Sequence edits in a nanobody modelled against a RelE/StbE family toxin

The target is an addiction module toxin of the RelE/StbE family from Bacillaceae, possibly a single domain of the protein.

Target sequence: MVELRWSLLAAEDLENICLYIEKDSGRYARIIAQEIVGMVDSIPAFPYSGRMVPKYNSEFIREKIIKSYRVIYRIHEEYIEVVRILHQSKQLKDNLEE

Starting nanobody binder, numbered sequentially rather than by an antibody scheme: QVQLVESGGGLVQTGGSLRLSCAASGRLFYLYAMGWFRQAPGKEREFVSSIRAINGNTFYANSVKGRFTISRDNAKNTVYLQMNSLKAEDTAVYYCAATRGLGSRLTRPEDYAYWGQGTQVTVSS

All structures and outcomes here come from computation, not from measurement.

Round 1 tests Gly103Asp in CDR3 against the starting design: binding is predicted to be stronger. Gly103 only grazes target Trp6, whereas Asp103 lies against target Arg5 and hydrogen-bonds to the backbone of target Trp6. Binder Ser104 also gains hydrogen bonds to the backbone of target Leu4, although binder Leu28 loses contact with target Glu22. An acidic side chain beside an arginine plausibly helps settle the loop along this target strand. The edit is kept, and the variant becomes the running best.

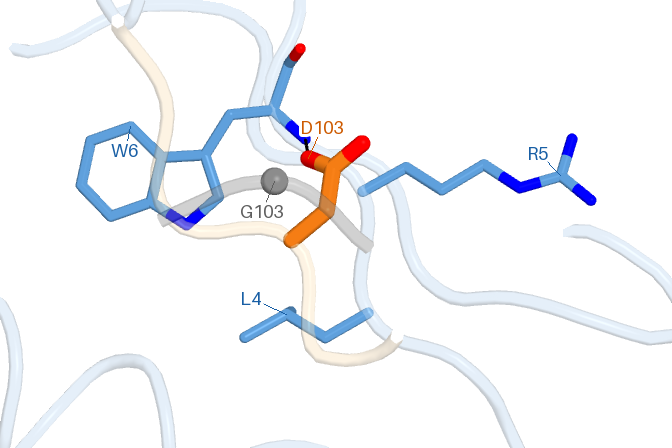
Gly103Asp near target Leu4, Arg5 and Trp6, with the old binder laid onto the new pose, the old residue in gray, the new in orange and the target's residues in blue. These views use one predicted model apiece and draw its polar contacts as dashes; the text goes by what most predictions agree on, which may be fewer bonds.

In round 2, the Leu31Val and Asp103Met variant is predicted to bind far less favorably than the running best. No reliable binding mode emerges. In the running best, CDR1 residue Leu31 rests on target Leu14, Glu15 and Cys18. Valine has less reach, and methionine lacks the carboxylate of Asp103, so either edit could be responsible. Both are dropped.

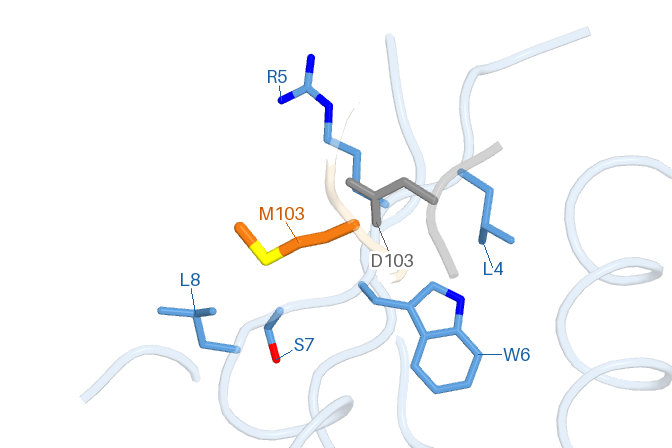
Asp103Met beside target Leu4, Arg5, Trp6, Ser7 and Leu8.

In round 3, the predicted effect of Gly101Pro, Leu102Asp and Ser104Asp on binding is negative. Pro101 makes new contact with target Trp6 and Ala11. Asp102 forms a backbone hydrogen bond to target Trp6 but gives up leucine's nonpolar contact with that residue and target Val37, while Asp104 retains only part of serine's bonding to target Leu4. Placing a charge on a hydrophobic patch is a likely cost, though it is not tested alone. The edits are discarded.

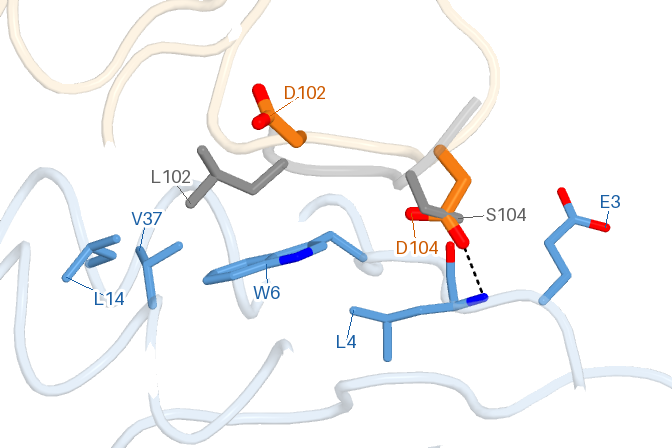
Ser104Asp and Leu102Asp with target Glu3, Leu4, Trp6, Leu14 and Val37.

Round 4 compares Tyr30Lys and Arg100Lys with the running best: predicted binding is much weaker. Lys100 preserves the CDR3 salt bridge to target Glu15. In CDR1, Lys30 replaces tyrosine's hydrogen bond to target Glu22 with a salt bridge, but loses the ring's contact with target Cys18 and Arg30. Binder Leu31 also leaves target Leu14. The lost packing seems the likelier cause, and neither edit is kept.

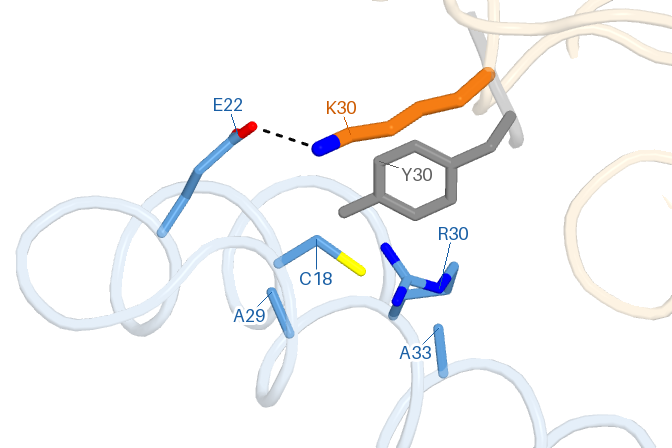
Tyr30Lys among target Cys18, Glu22, Ala29, Arg30 and Ala33.

In round 5, the Leu28Thr, Tyr30Phe and Ile54Phe variant is predicted to bind less favorably than the running best. Thr28 still touches target Glu15 and Leu19, and both it and binder Tyr32 gain hydrogen bonds to that glutamate. Phe30 keeps the ring contacts but has no hydroxyl for target Glu22. In CDR2, Phe54 meets target Ala33, Gln34 and Val37 as isoleucine does, while binder Asn55 loses its hydrogen bond to target Asp41. The loss cannot be assigned to one edit, and all are dropped.

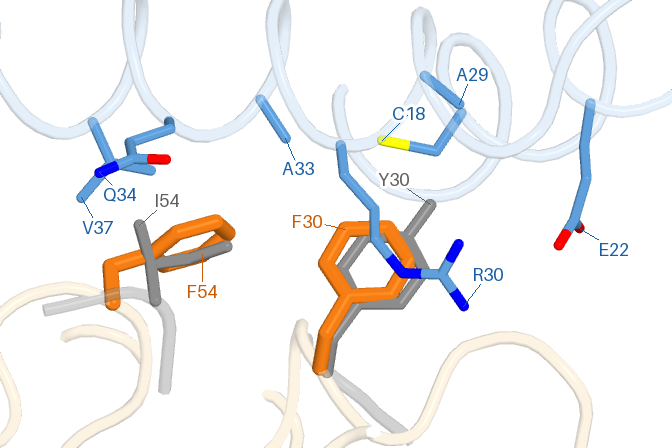
Tyr30Phe and Ile54Phe with target Cys18, Glu22, Arg30, Ala33, Gln34 and Val37.

In round 6, the computed effect of Arg105Gly and Ala113Asp on binding is roughly neutral. Arg105 only brushes target Glu3, and neither new CDR3 residue makes a lasting contact. Binder Leu28 shifts from target Glu15 to Glu22, binder Leu102 reaches target Ala11, and binder Ser104 loses its hydrogen bonds to target Leu4, suggesting that those bonds can be traded for other contacts. The running best is unchanged.

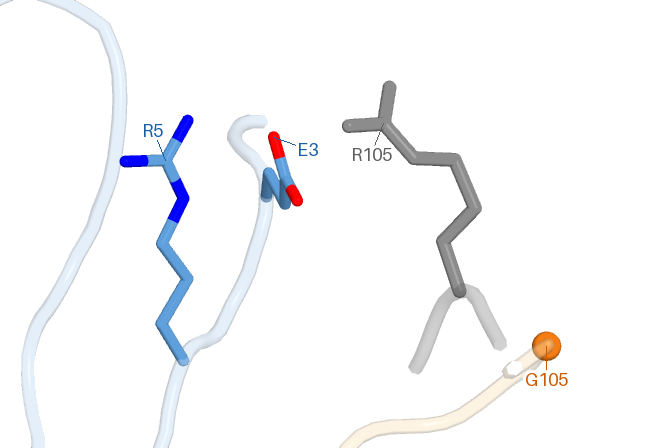
Arg105Gly near target Glu3 and Arg5.

Round 7 sets Leu31Gly, Arg52Pro and Arg100Tyr against the running best: binding is predicted to be far weaker. The complex cannot be placed with confidence. The edits remove the leucine that lies on the target helix and the arginines that pair with target Asp41 and Glu15, and proline may also distort CDR2. Their separate costs are unknown, and none is retained.

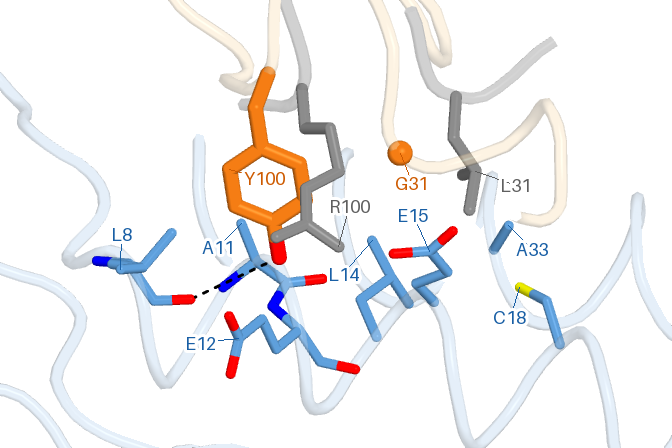
Arg100Tyr and Leu31Gly near target Ala11, Leu14, Glu15, Cys18 and Ala33.

In round 8, the Leu31Tyr and Ser104Phe variant is expected to bind much less favorably than the running best. Again there is no dependable model of the interface. Aromatic rings may be too bulky where Leu31 meets the target helix or where Ser104 approaches the backbone of target Leu4. Both edits are rejected.

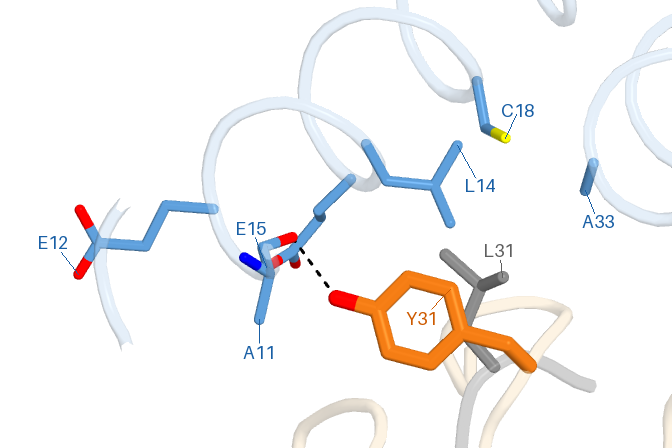
Leu31Tyr with target Ala11, Glu12, Leu14, Glu15, Cys18 and Ala33.

In round 9, the predicted effect of Leu102Phe on binding is about neutral. Phenylalanine keeps leucine's contacts with target Trp6 and Val37 and extends to target Leu14, while binder Leu28 regains target Glu22. The patch appears to accept either hydrophobic side chain, with no clear reward for the added bulk. The running best keeps Leu102.

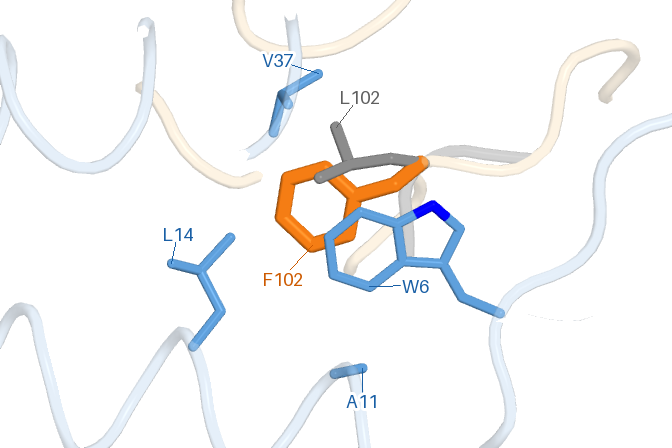
Leu102Phe beside target Trp6, Ala11, Leu14 and Val37.

Round 10 compares Tyr30Arg with the running best: modelled binding is much weaker. Like lysine in round 4, the new arginine forms a salt bridge with target Glu22 but loses contact with target Cys18 and Arg30, and binder Leu31 again leaves target Leu14. This single edit suggests that a charge pair cannot substitute for the tyrosine ring, and repulsion from the target's own Arg30 may add to the cost. Tyr30 stays.

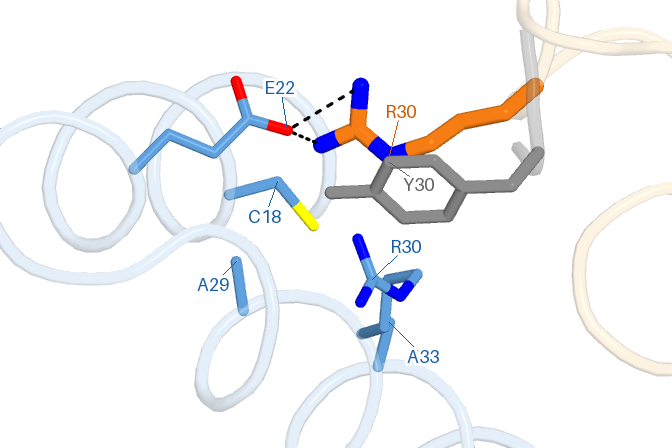
Tyr30Arg among target Cys18, Glu22, Ala29, Arg30 and Ala33.

In round 11, the Arg100Glu and Ser104Ala variant is predicted to bind far less favorably than the running best. The salt bridge to target Glu15 gives way to a glancing contact between like charges, and Ala104 no longer holds target Leu4. New contacts from binder Tyr30 to target Ala33 and binder Leu102 to target Ala11 do not compensate. Because round 6 tolerates losing the bonds to target Leu4, the charge reversal is the stronger suspect. Both edits are dropped.

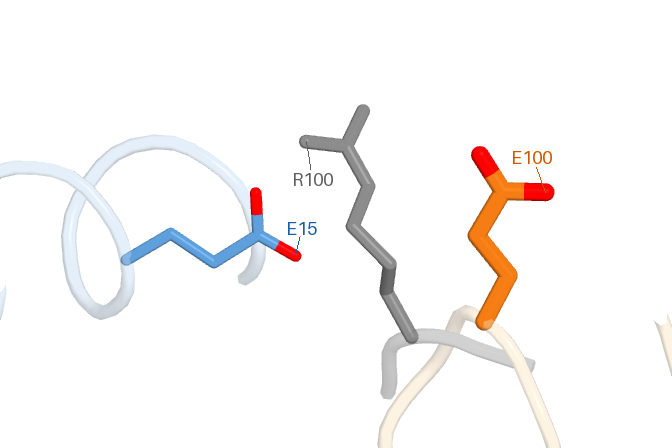
Arg100Glu beside target Glu15.

In round 12, the predicted effect of Tyr30Lys, Ile54Met and Arg105His on binding is strongly negative. No trustworthy arrangement of the complex is found. Losing the Tyr30 ring fits rounds 4 and 10, but the roles of the more flexible Met54 and the peripheral His105 are unresolved. Nothing is carried forward.

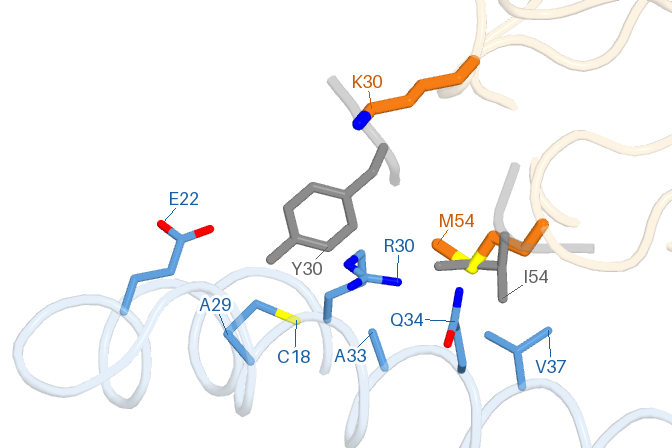
Ile54Met and Tyr30Lys with target Cys18, Glu22, Arg30, Ala33, Gln34 and Val37.

Round 13 sets Leu102Trp and Asp103Gln against the running best: predicted binding is weaker. Trp102 adds target Ala11 and Leu14 to leucine's contacts, and CDR1 touches more of the target helices. Gln103, however, lets go of target Arg5 and Trp6, binder Ser104 releases target Leu4, and binder Asn55 loses target Asp41. Broader hydrophobic contact apparently fails to offset these polar losses, and the pair is discarded.

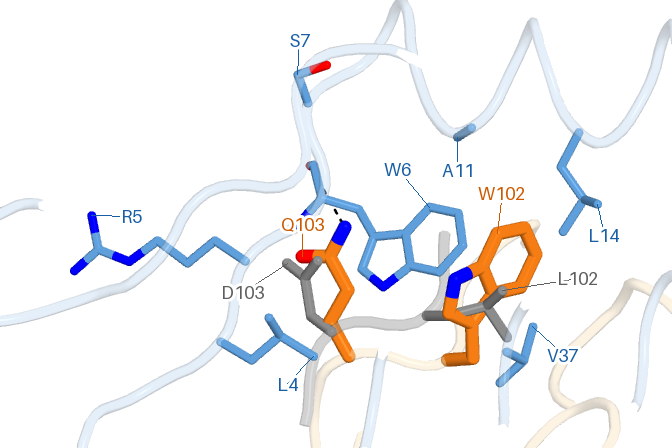
Leu102Trp and Asp103Gln with target Leu4, Arg5, Trp6, Ala11, Leu14 and Val37.

In round 14, the Met34Phe and Arg105Tyr variant is predicted to bind more favorably than the running best. Neither methionine nor phenylalanine at CDR1 position 34 has a lasting target contact, and Tyr105 skims target Glu3 as arginine does. Binder Tyr30 gains target Ala33, while binder Asn55 loses its hydrogen bond to target Asp41. The contacts do not explain the gain. Both edits enter the running best.

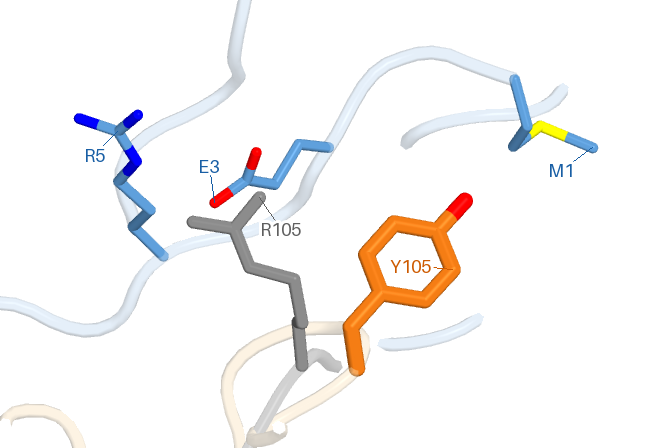
Arg105Tyr near target Met1, Glu3 and Arg5.

In round 15, the computed effect of Ile54Leu on binding is negative. Leucine touches the same target residues, Ala33, Gln34 and Val37, so the contacts offer no explanation. Isoleucine's branching near the backbone may fit this helical surface more closely. Ile54 stays.

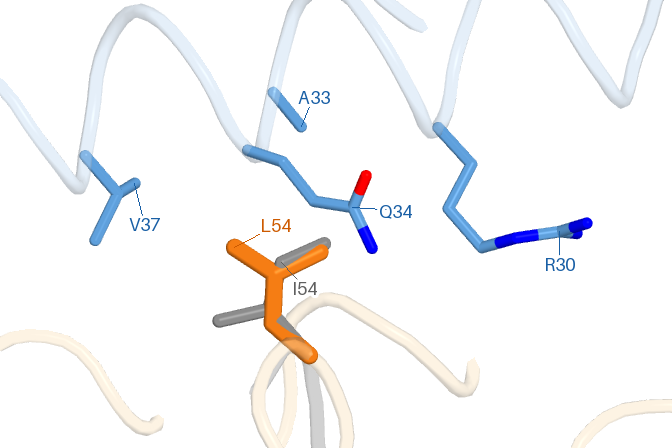
Ile54Leu against target Arg30, Ala33, Gln34 and Val37.

Round 16 compares Gly101Asn and Tyr105Arg with the running best: predicted binding is about equivalent. Gly101 lightly touches target Trp6 and Ala11, and Asn101 only the former. The restored Arg105 forms a salt bridge with target Glu3 without net benefit, perhaps because that pair sits at the exposed edge of the interface. Neither edit is adopted.

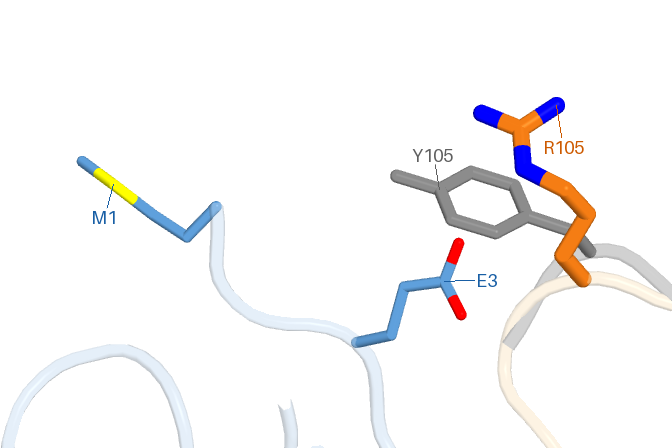
Tyr105Arg near target Met1 and Glu3.

In round 17, the Leu28Arg, Tyr30Asp and Asp103Ile variant is expected to bind far less favorably than the running best. Its position on the target is uncertain. Charges replace Leu28, which rests on target Glu15 and Leu19, and Tyr30, whose hydrogen-bond partner, target Glu22, would probably repel aspartate. Ile103 also removes the carboxylate beside target Arg5. Any of these could matter, and all are rejected.

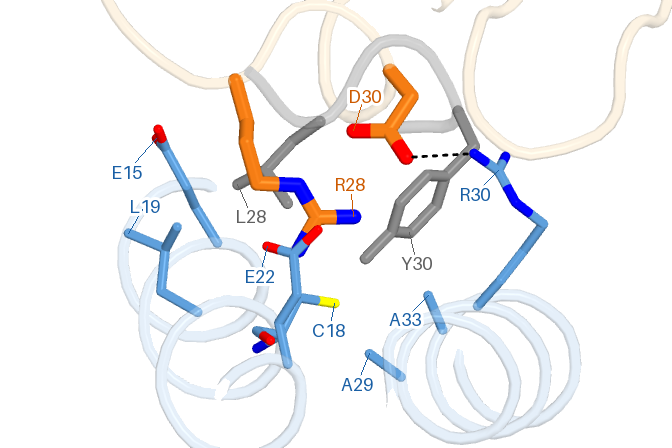
Leu28Arg and Tyr30Asp with target Glu15, Cys18, Leu19, Glu22, Arg30 and Ala33.

In round 18, the predicted effect of Asn57Arg, Leu102Phe and Ser104Thr on binding is positive. Where CDR2 residue Asn57 has no stable contact, Arg57 forms a salt bridge with target Asp41. Phe102 preserves leucine's contacts with target Trp6 and Val37. Thr104 keeps the hydrogen bonds to target Leu4 and shifts its packing from that residue to target Glu3. Since Leu102Phe alone is neutral on an earlier background, the new salt bridge or the threonine may account for the gain, but neither is isolated. All three edits are kept.

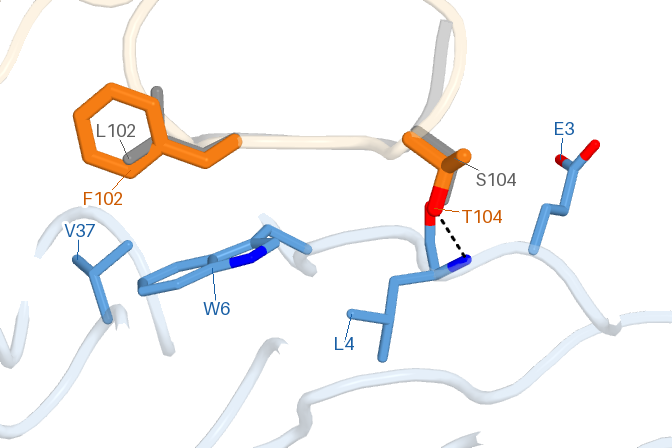
Leu102Phe and Ser104Thr with target Glu3, Leu4, Trp6 and Val37.

This variant is the best design overall, carrying Met34Phe, Asn57Arg, Leu102Phe, Gly103Asp, Ser104Thr and Arg105Tyr. Its interface is modelled with confidence, and it is predicted to bind far more strongly than the starting nanobody.

Final sequence: QVQLVESGGGLVQTGGSLRLSCAASGRLFYLYAFGWFRQAPGKEREFVSSIRAINGRTFYANSVKGRFTISRDNAKNTVYLQMNSLKAEDTAVYYCAATRGFDTYLTRPEDYAYWGQGTQVTVSS

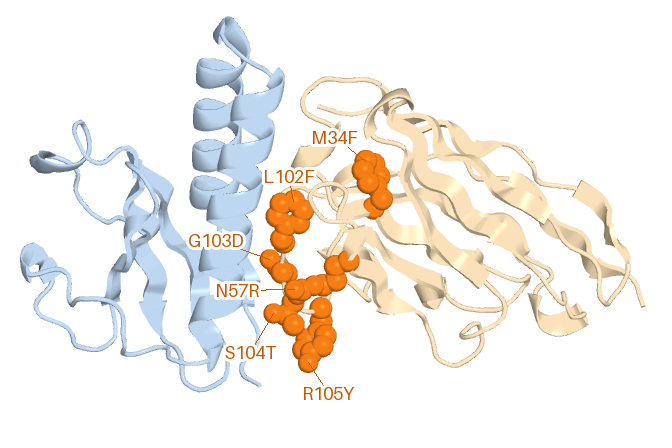
The whole final complex, with the target in pale blue, the binder in pale orange and side chains that differ from the start as orange spheres.

The predictions favor a binder that covers the target helices with closely fitting hydrophobic side chains: Leu28 on target Leu19, Leu31 on target Leu14 and Cys18, Ile54 near target Ala33 and Gln34, and Tyr30, which combines ring packing with a hydrogen bond to target Glu22. Arginines at binder positions 27, 100, 52 and 57 pair with the target's acidic residues, the first with Glu22, the second with Glu15 and the other two with Asp41. Along the target strand, the models favor leucine or phenylalanine at binder position 102 against target Trp6, aspartate at 103 beside target Arg5, and serine or threonine at 104 bonding to the backbone of target Leu4. Binder position 105 appears tolerant.

The clearest predicted liabilities are a positive charge in place of Tyr30 and leucine in place of Ile54. Combined edits also argue, less directly, against resizing Leu31, placing an acid at binder position 100 or 102, and removing Asp103. Extra contacts or salt bridges alone do not reliably improve predicted binding.